Redesigning a nanobody against a Flavihumibacter 3-hydroxyacyl-ACP dehydratase

The target is 3-hydroxyacyl-ACP dehydratase from Flavihumibacter: MILTGDFFTMQTLDKGDGMVKAGLLWNAEHPIFKGHFPGQPVVPGVCMIQLIQETLEQALDKPVQLISSSQIKFLHVIDPHQFPATDLLIQYSVNAMGTYQVSSTLQLGNTTFLKMNAVFSA

The starting nanobody, numbered sequentially rather than by an antibody scheme: QVQLQESGGGLVQAGGSLRLSCAASGSIFRLRNFGWYRQAPGKQRELVAVIASGGTIYADSVKGRFTISRDNAKNTVYLQMDSLRPEDTAVYYCNAIRLSRSGSSYWGQGTQVTVSS

Co-folded model of the target and the binder:
């Protein structure tokens, strides 16, 4: 875990039936935000990808590796002062080859920040 | 000391192509997480593309037209921009992020891309 417990805190984690729901509390004072962007902190896209991987690894209790991301939609920026907490929903299926087809949504109420379709391997 | 250096910007007609380069120092290139961002006048800086060890990601506005890639031998990340539109006009910035407890964000100086109609 690189970001979990440092860049954000995972306040809740519920899992079952190919579904993972996580409550995330951003660390608005994290040094990454000083450079991304000075004067206006925004959660970086690479951090969203990494935290999805870490959340999936925690839910599956095993390491996974991102193979590809076929679609990503950045629908609303996350300023951690304006949105100190957000919810992550992961839906996944696994094929016989051990490859995970993953759909992720980062949201708060009716606001969607990111939707991402990705493929992971274990 | 220059850690990221963009080049390849310029003036191009709509429908044209440009290739941006981001030369990175060896230590920064080993971070493996690179992005291209752009900022148009009066707008916030926005993500264009990311390349990480597990894959690439594109903003919807550029998907199918832009391609991010890397050349490990030259410590360089590229953005190939095809089918350019006037709304692609912006300063383009290369970015690297250290994913760690002492993490930080590294930026180049930017390169201007201007697409004329």
């Amino acid at each position: 875990m690189i970001l979990t417990g440092d860049f954000f805190t995972m306040q809740t984690l519920d899992k079952g039936d190919g579904m993972v729901k996580a409550g995330l509390l951003w660390n608005a004072e994290h040094p990454i935000f000083k450079g991304h962007f000075p004067g206006q902190p925004v959660v970086p896209g690479v951090c969203m990808i990494q935290l999805i991987q870490e959340t999936l690894e925690q839910a599956l209790d095993k390491p996974v590796q991102l193979i590809s991301s076929s679609q990503i939609k950045f629908l609303h920026v996350i300023d951690p002062h304006q949105f100190p907490a957000t919810d992550l929903l992961i839906q996944y299926s696994v094929n016989a080859m051990g490859t995970y087809q993953v759909s992720s949504t980062l949201q708060l109420g009716n606001t969607t920040f990111l939707k991402m379709n990705a493929v992971f391997s274990a | 000391q220059v850690q990221l250096q963009e080049s390849g910007g310029g003036l191009v007609q709509a429908g044209g192509s440009l290739r941006l380069s981001c030369a990175a120092s060896g230590s920064i290139f080993r971070l493996r997480n690179f992005g291209w961002y752009r900022q148009a006048p009066g707008k916030q800086r926005e993500l264009v593309a990311v390349i990480a060890s597990g894959g690439t990601i594109y903003a919807d506005s550029v998907k199918g037209r832009f391609t991010i890639s890397r050349d490990n031998a030259k410590n360089t990340v590229y953005l190939q921009m095809d089918s350019l539109r006037p709304e692609d006009t912006a300063v383009y910035y290369c970015n690297a992020i250290r994913l760690s407890r002492s993490g930080s964000s590294y930026w180049g100086q930017g390169t201007q891309v201007t697409v004329s109609s």

Nothing here was measured in an experiment; all structures and binding effects are computational predictions.

Problem: In the starting nanobody, our first baseline, Asn33 in CDR1 rests against target Val46, and Gly54 in CDR2 grazes target Leu66, Ile67 and Ser68. What does N33S/G54K do?

Solution: The variant ranks worse and is set aside. It has no reliably modelled position on the target, so contacts cannot explain the result, and either substitution could be responsible.

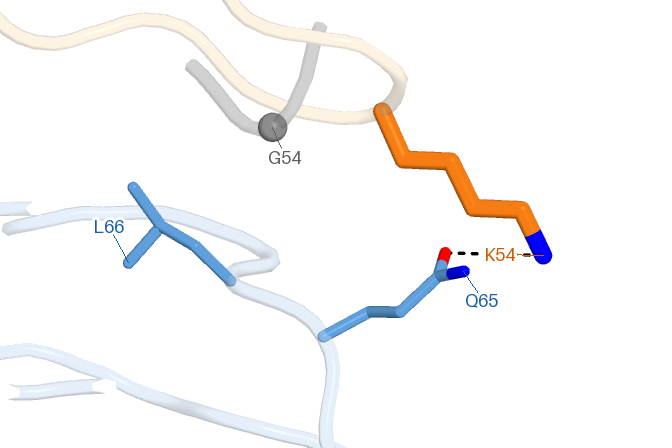
G54K beside target Gln65 and Leu66, with the old residue in gray, the new one in orange and the target's residues in blue. Dashes in these pictures mark polar contacts in a single prediction; the text goes by what most predictions agree on, which may be fewer bonds.

Problem: Like Gly54, the binder's Gly103 in CDR3 only brushes the target, at His30, Pro31 and Ile32. How does G54M/G103M fare?

Solution: Predicted binding is about the same, and the baseline stays. Met54 meets target Ile49 and Leu66, while Met103 lies against target Leu3, Phe7, His30, Ile32 and Cys47. The binder also shifts, gaining a hydrogen bond from its Arg101 but losing contacts made by its Ile57, Lys63 and Ile97. The gains and losses may cancel.

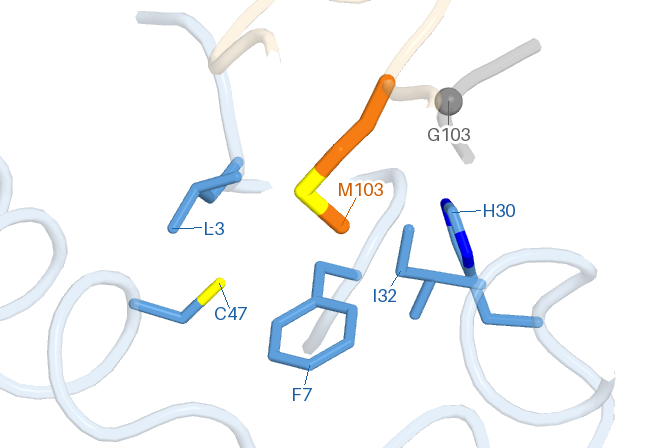
G103M with target Leu3, Phe7, His30, Ile32 and Cys47.

Problem: The binder's Ile97, in CDR3, sits against a hydrophobic patch of target Ile32, Pro44 and Val46. What happens with I97P?

Solution: The substitution is predicted to impair binding and is dropped. No dependable arrangement of the complex emerges. Proline restricts the backbone and lacks an amide hydrogen, which may disturb the base of CDR3.

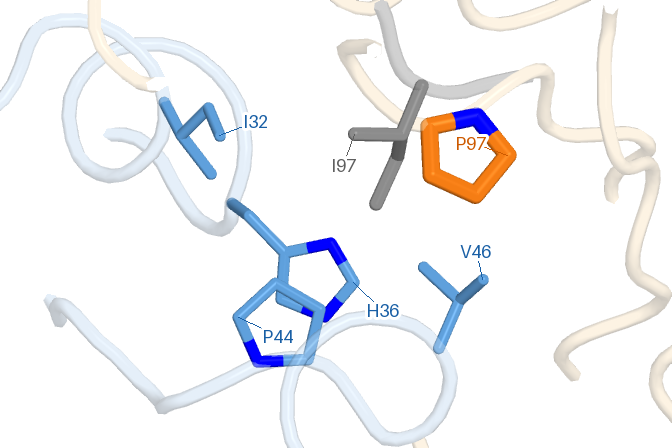
I97P laid onto the earlier design's pose, with target Ile32, His36, Pro44 and Val46.

Problem: Further along CDR3, Arg101 lies against target Asp6. What is the effect of R101Y?

Solution: Predicted binding is weaker, so arginine stays. The variant cannot be placed with confidence, but a positive side chain plausibly suits the acidic Asp6 better than a neutral ring does.

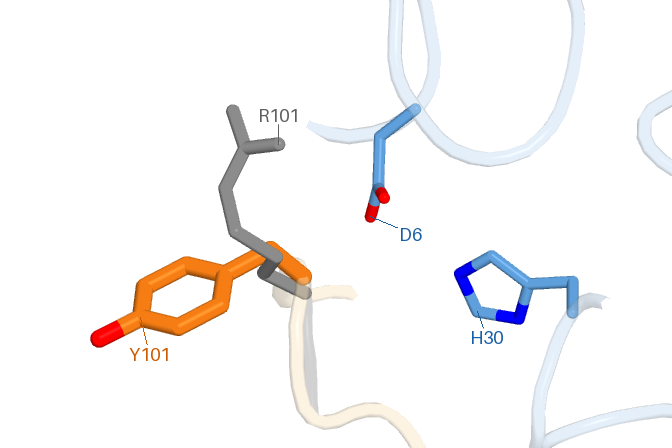
R101Y with target Asp6 and His30.

Problem: Ser53 in the binder's CDR2 has no consistent contact with the target. What does S53N change?

Solution: The variant ranks about the same and is not kept. Asn53 only skims target Gln65, apparently too lightly to matter.

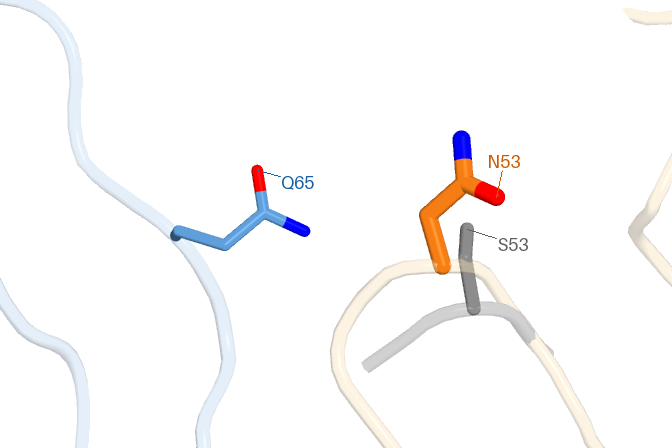
S53N beside target Gln65.

Problem: Binder Gly54 grazes the target strand from Leu66 to Ser68, and binder Ile97 contacts target Ile32, Pro44 and Val46. What comes of enlarging both with G54A/I97Y?

Solution: The modelled interaction gets weaker, and the baseline stands. The binder's placement is too uncertain to read contacts from. Tyrosine may be too bulky for the patch, though its effect cannot be separated from the alanine's.

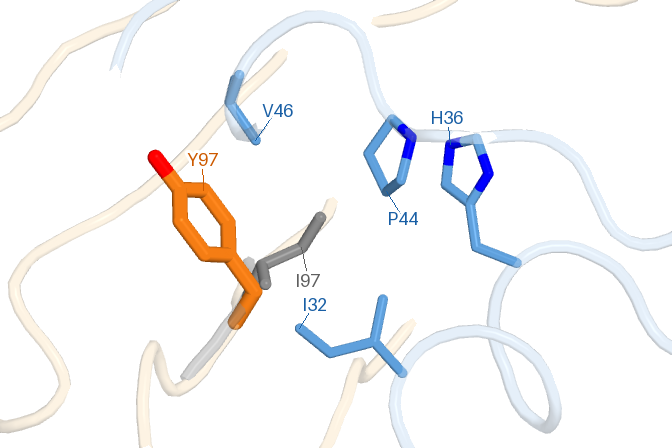
I97Y with target Ile32, His36, Pro44 and Val46.

Problem: Gly55 in CDR2 just reaches target Ile67, while binder Ile97 occupies the same hydrophobic patch as before. How does G55V/I97V fare?

Solution: Predicted binding is far stronger, and this variant becomes the baseline. Val55 lies along target Leu66, Ile67 and Ser68, and the shorter Val97 keeps contact with target Val46. Valine probably offers the target strand a nonpolar surface that glycine lacks, but this variant alone cannot divide the credit between the substitutions.

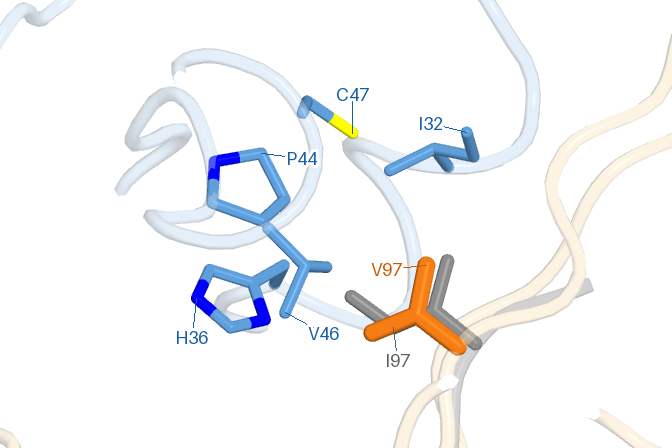
I97V with target Ile32, His36, Pro44, Val46 and Cys47.

Problem: Ala52 in CDR2 touches Ile49 on a target helix. What does A52F do?

Solution: It is predicted to improve binding and is carried forward. Phe52 spans target Val46, Ile49 and Gln50 on the helix and Leu66 on the strand, and binder Leu99 gains contact with target Val46. The ring seems to fit a largely nonpolar surface that alanine leaves mostly uncovered.

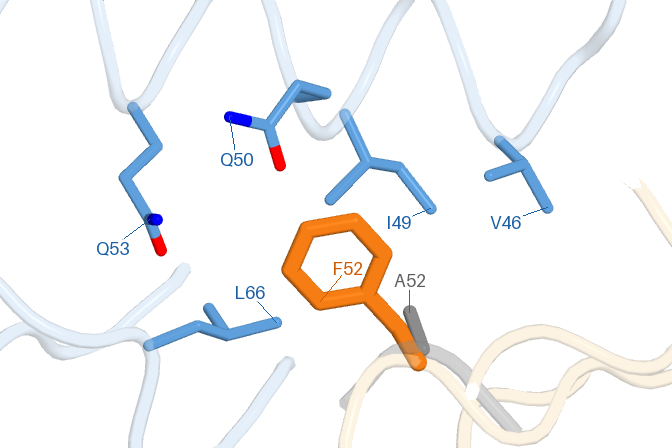
A52F with target Val46, Ile49, Gln50, Gln53 and Leu66.

Problem: Binder Phe52 now covers target Val46, Ile49, Gln50 and Leu66. What happens with F52P?

Solution: The modelled interaction is essentially unchanged, and Phe52 stays. Pro52 makes only glancing contact with target Leu66, and binder Leu99 leaves target Val46. However, framework Tyr37 gains a hydrogen bond to target His36 and contact with target Phe37, while binder Ile57 reaches target Ile49. These gains may compensate, so a large ring is not the only workable option here.

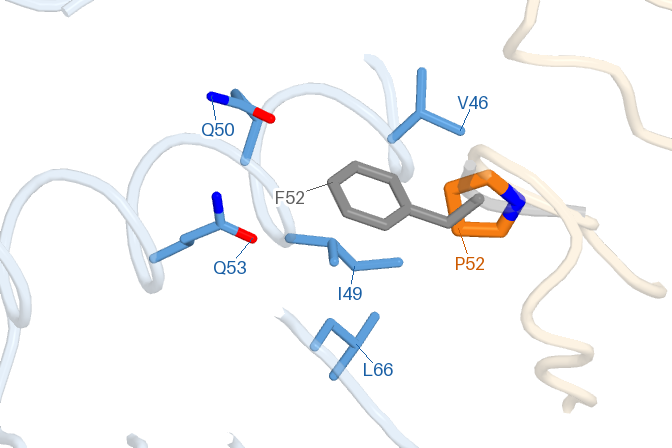
F52P with target Val46, Ile49, Gln50, Gln53 and Leu66.

Problem: Binder Ser53 still has no steady partner on the target, but its loop now carries Phe52 and Val55. What does S53N do in this setting?

Solution: The variant ranks better and becomes the baseline. Asn53 merely brushes target Gln50, and framework Arg45 loses contact with target Phe37, so the contacts do not explain the gain. Since the same substitution was neutral earlier, its effect appears to depend on the surrounding residues.

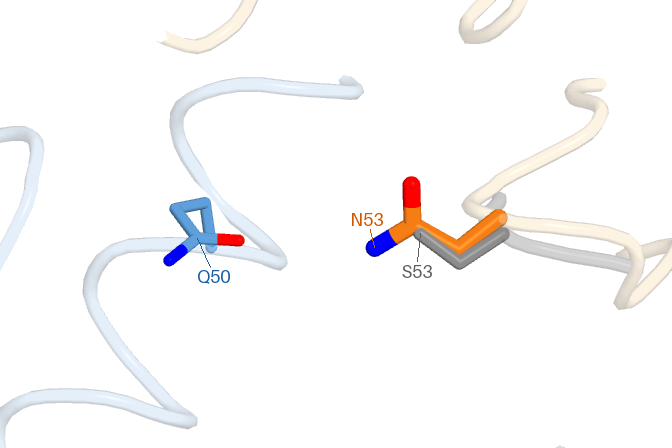
S53N beside target Gln50.

Problem: In this baseline, binder Phe52 touches target Val46, Ile49, Gln50, Gln53 and Leu66. What is the effect of F52R?

Solution: Predicted binding is far weaker, and the variant is discarded. Arg52 keeps target Ile49 and hydrogen bonds to both glutamines, but gives up Val46 and Leu66. Framework Gln44 also loses its hydrogen bonds to target His76 and the Val77 backbone. The new bonds probably cannot repay the cost of placing a charge on a largely nonpolar surface.

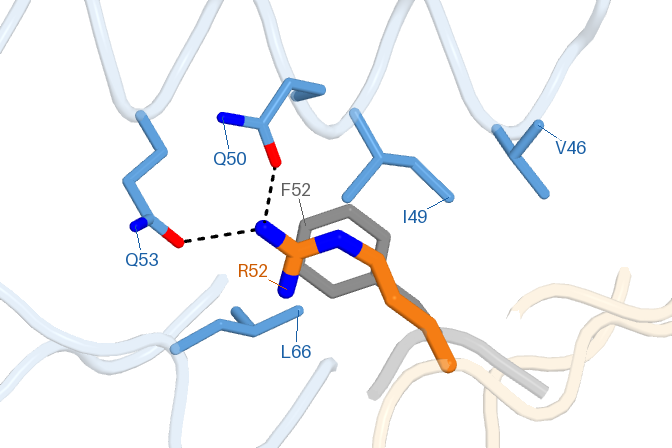
F52R with target Val46, Ile49, Gln50, Gln53 and Leu66.

Problem: Ser105 in CDR3 rests on target Ile32. Does S105A make a difference?

Solution: The ranking hardly moves, so serine stays. Ala105 touches the same isoleucine, suggesting that the hydroxyl contributes little.

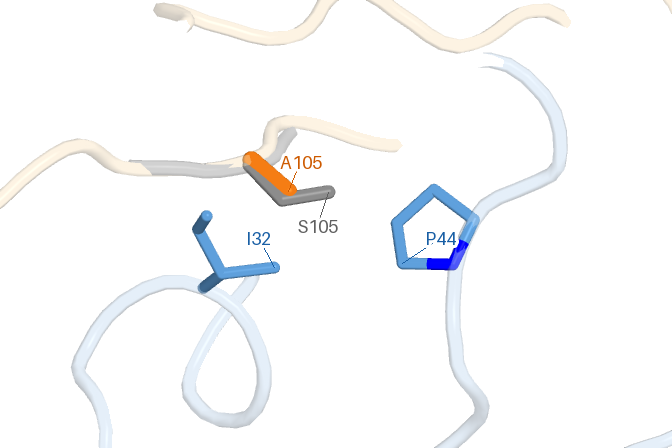
S105A with target Ile32 and Pro44.

Problem: Arg30 in CDR1 makes no lasting contact with the target. What does R30G do?

Solution: Predicted binding stays level, and the baseline is unchanged. Gly30 is also out of contact, which probably explains the tolerance. Elsewhere, binder Tyr93 picks up target Phe37 while binder Val50 loses target Val46.

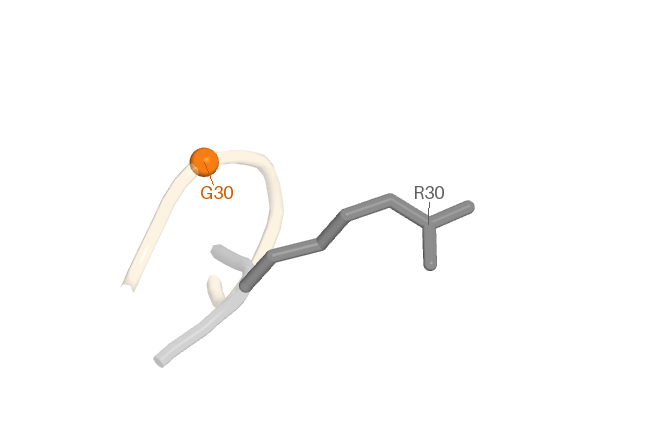
R30G, with the old binder laid onto the new pose and no target residue close enough to draw.

Problem: Back at binder Ser105, which touches target Ile32, how does S105T fare?

Solution: It ranks worse and is dropped. Thr105 still meets Ile32, and binder Arg45 regains target Phe37, so the contacts offer no clear cause. With serine and alanine both tolerated, threonine's branched side chain may be awkward in this space.

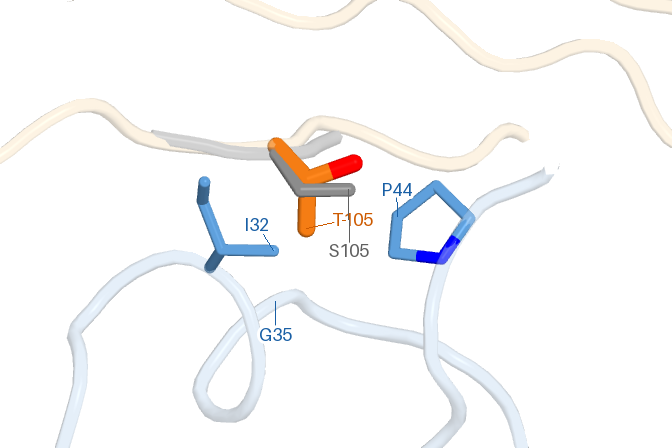
S105T with target Ile32, Gly35 and Pro44.

Problem: Binder Phe52 bridges the target helix and target Leu66. What happens when F52A restores the original residue?

Solution: The modelled interaction gets weaker, so Phe52 is retained. Ala52 reaches only target Ile49. The lost coverage is the likely cause, and although binder Tyr93 gains target Phe37, the Tyr37 and Ile57 contacts that the binder gained with proline do not appear.

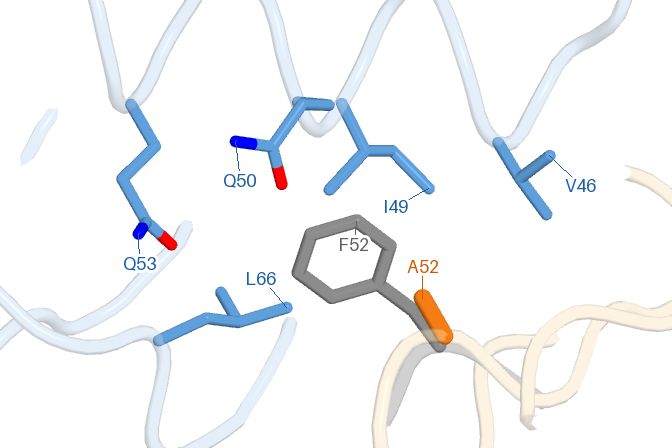
F52A with target Val46, Ile49, Gln50, Gln53 and Leu66.

Problem: The binder's polar Asn33 sits against the target's nonpolar Val46. What does N33F do?

Solution: The substitution is predicted to impair binding and is not kept. Phe33 touches Val46 without finding new partners, while binder Phe52 loses target Gln53 and binder Gln44 loses its hydrogen bond to target His76. The larger ring may nudge the rest of the interface out of place.

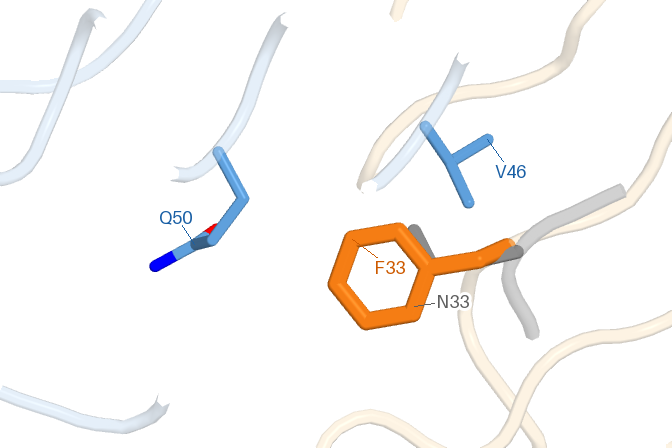
N33F with target Val46 and Gln50.

Problem: Binder Val55 lies against target Leu66 and Ile67. What is the effect of the reversion V55G, with binder Val97 left in place?

Solution: The variant ranks far worse, and valine stays. Gly55 has no stable contact with the target, binder Gln44 comes away from target His76, and binder Phe52 loses target Gln53. A few contacts form elsewhere, apparently without compensating. This isolates Val55 as important in the present baseline, probably because it anchors CDR2 on the strand.

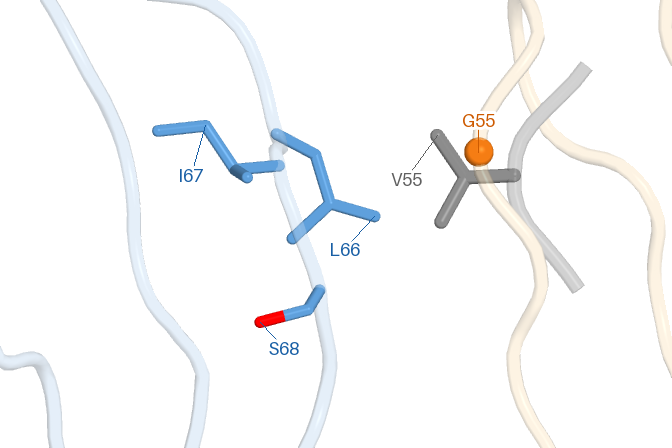
V55G with target Leu66, Ile67 and Ser68.

Problem: Val97 in CDR3 contacts target Pro44 and Val46. How does V97P fare in this baseline?

Solution: Predicted binding is weaker, so Val97 remains. Pro97 trades target Pro44 for Cys47, and binder Tyr37 gains target His36 and Phe37. Meanwhile, binder Gln44 loses its hydrogen bond to target His76, and binder Phe52 loses target Gln53. Proline has now ranked below both isoleucine and valine here, consistent with a backbone that accommodates it poorly.

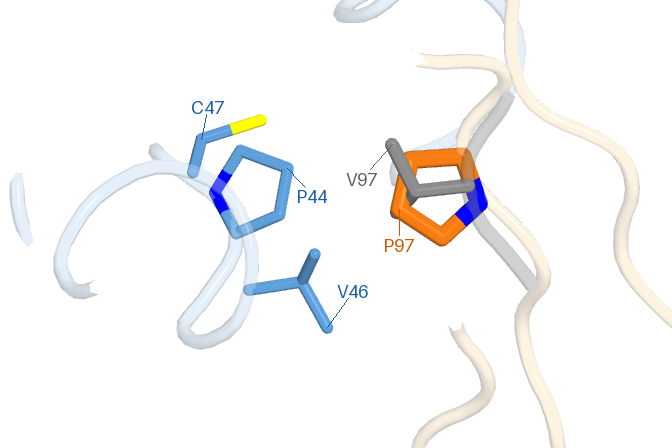
V97P with target Pro44, Val46 and Cys47.

Problem: Binder Asn33 touches target Val46, and binder Asn53 grazes target Gln50. What comes of N33K/N53T?

Solution: The modelled interaction gets far weaker, and the baseline holds. Lys33 still meets Val46, Thr53 has no regular contact, and binder Gln44 loses its hold on target His76 and Val77. A charge beside the nonpolar valine may be costly, or threonine may alter the CDR2 loop; this variant cannot distinguish the two.

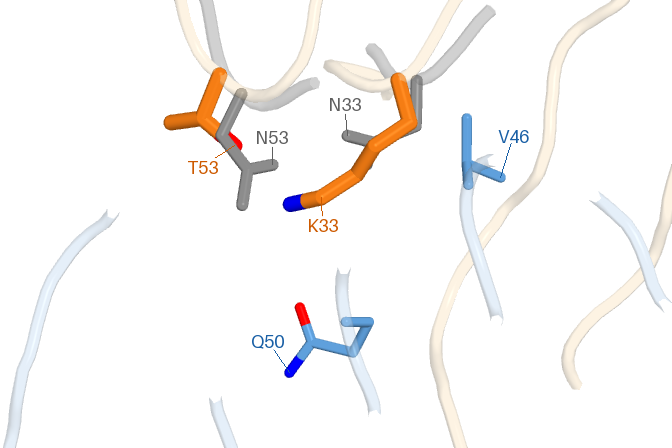
N33K/N53T with target Val46 and Gln50.

The best design overall carries A52F/S53N/G55V/I97V, ranks far better than the start and has a confidently predicted interface: QVQLQESGGGLVQAGGSLRLSCAASGSIFRLRNFGWYRQAPGKQRELVAVIFNGVTIYADSVKGRFTISRDNAKNTVYLQMDSLRPEDTAVYYCNAVRLSRSGSSYWGQGTQVTVSS

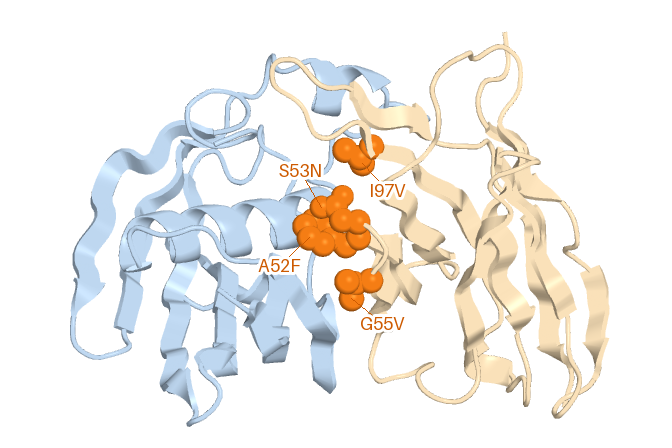
The whole final complex, with the target in pale blue, the binder in pale orange and the side chains that differ from the start as orange spheres.

Against this target, the predictions favor nonpolar coverage of the helix face bearing Val46 and Ile49 and of the strand at Leu66 and Ile67. On the binder, that means a compact hydrophobic residue such as valine at 55, phenylalanine at 52 (though proline ranks similarly where tried), and an aliphatic residue such as valine at 97, over target Pro44 and Val46. They also favor asparagine at 33, asparagine at 53 alongside the other retained substitutions, and a small serine or alanine at 105.

The surrounding modelled contacts look worth preserving. Binder Leu47 rests on target Phe74, Ile57 on target Ser69 and Ile72, and Trp107 on target His36 and Val42. Binder Asp60 and Lys63 hydrogen bond to the target strand from Ser70 to Ile72. Binder Gln44 bonds to target His76, a link lost in many, though not all, of the later variants that rank worse.

The predictions argue against glycine at binder position 55, arginine or alanine at 52, proline at 97, phenylalanine at 33, threonine at 105 and, at least in the starting design, tyrosine at 101. They do not consistently reward extra contacts or hydrogen bonds, so each local gain needs weighing against what the rest of the interface gives up.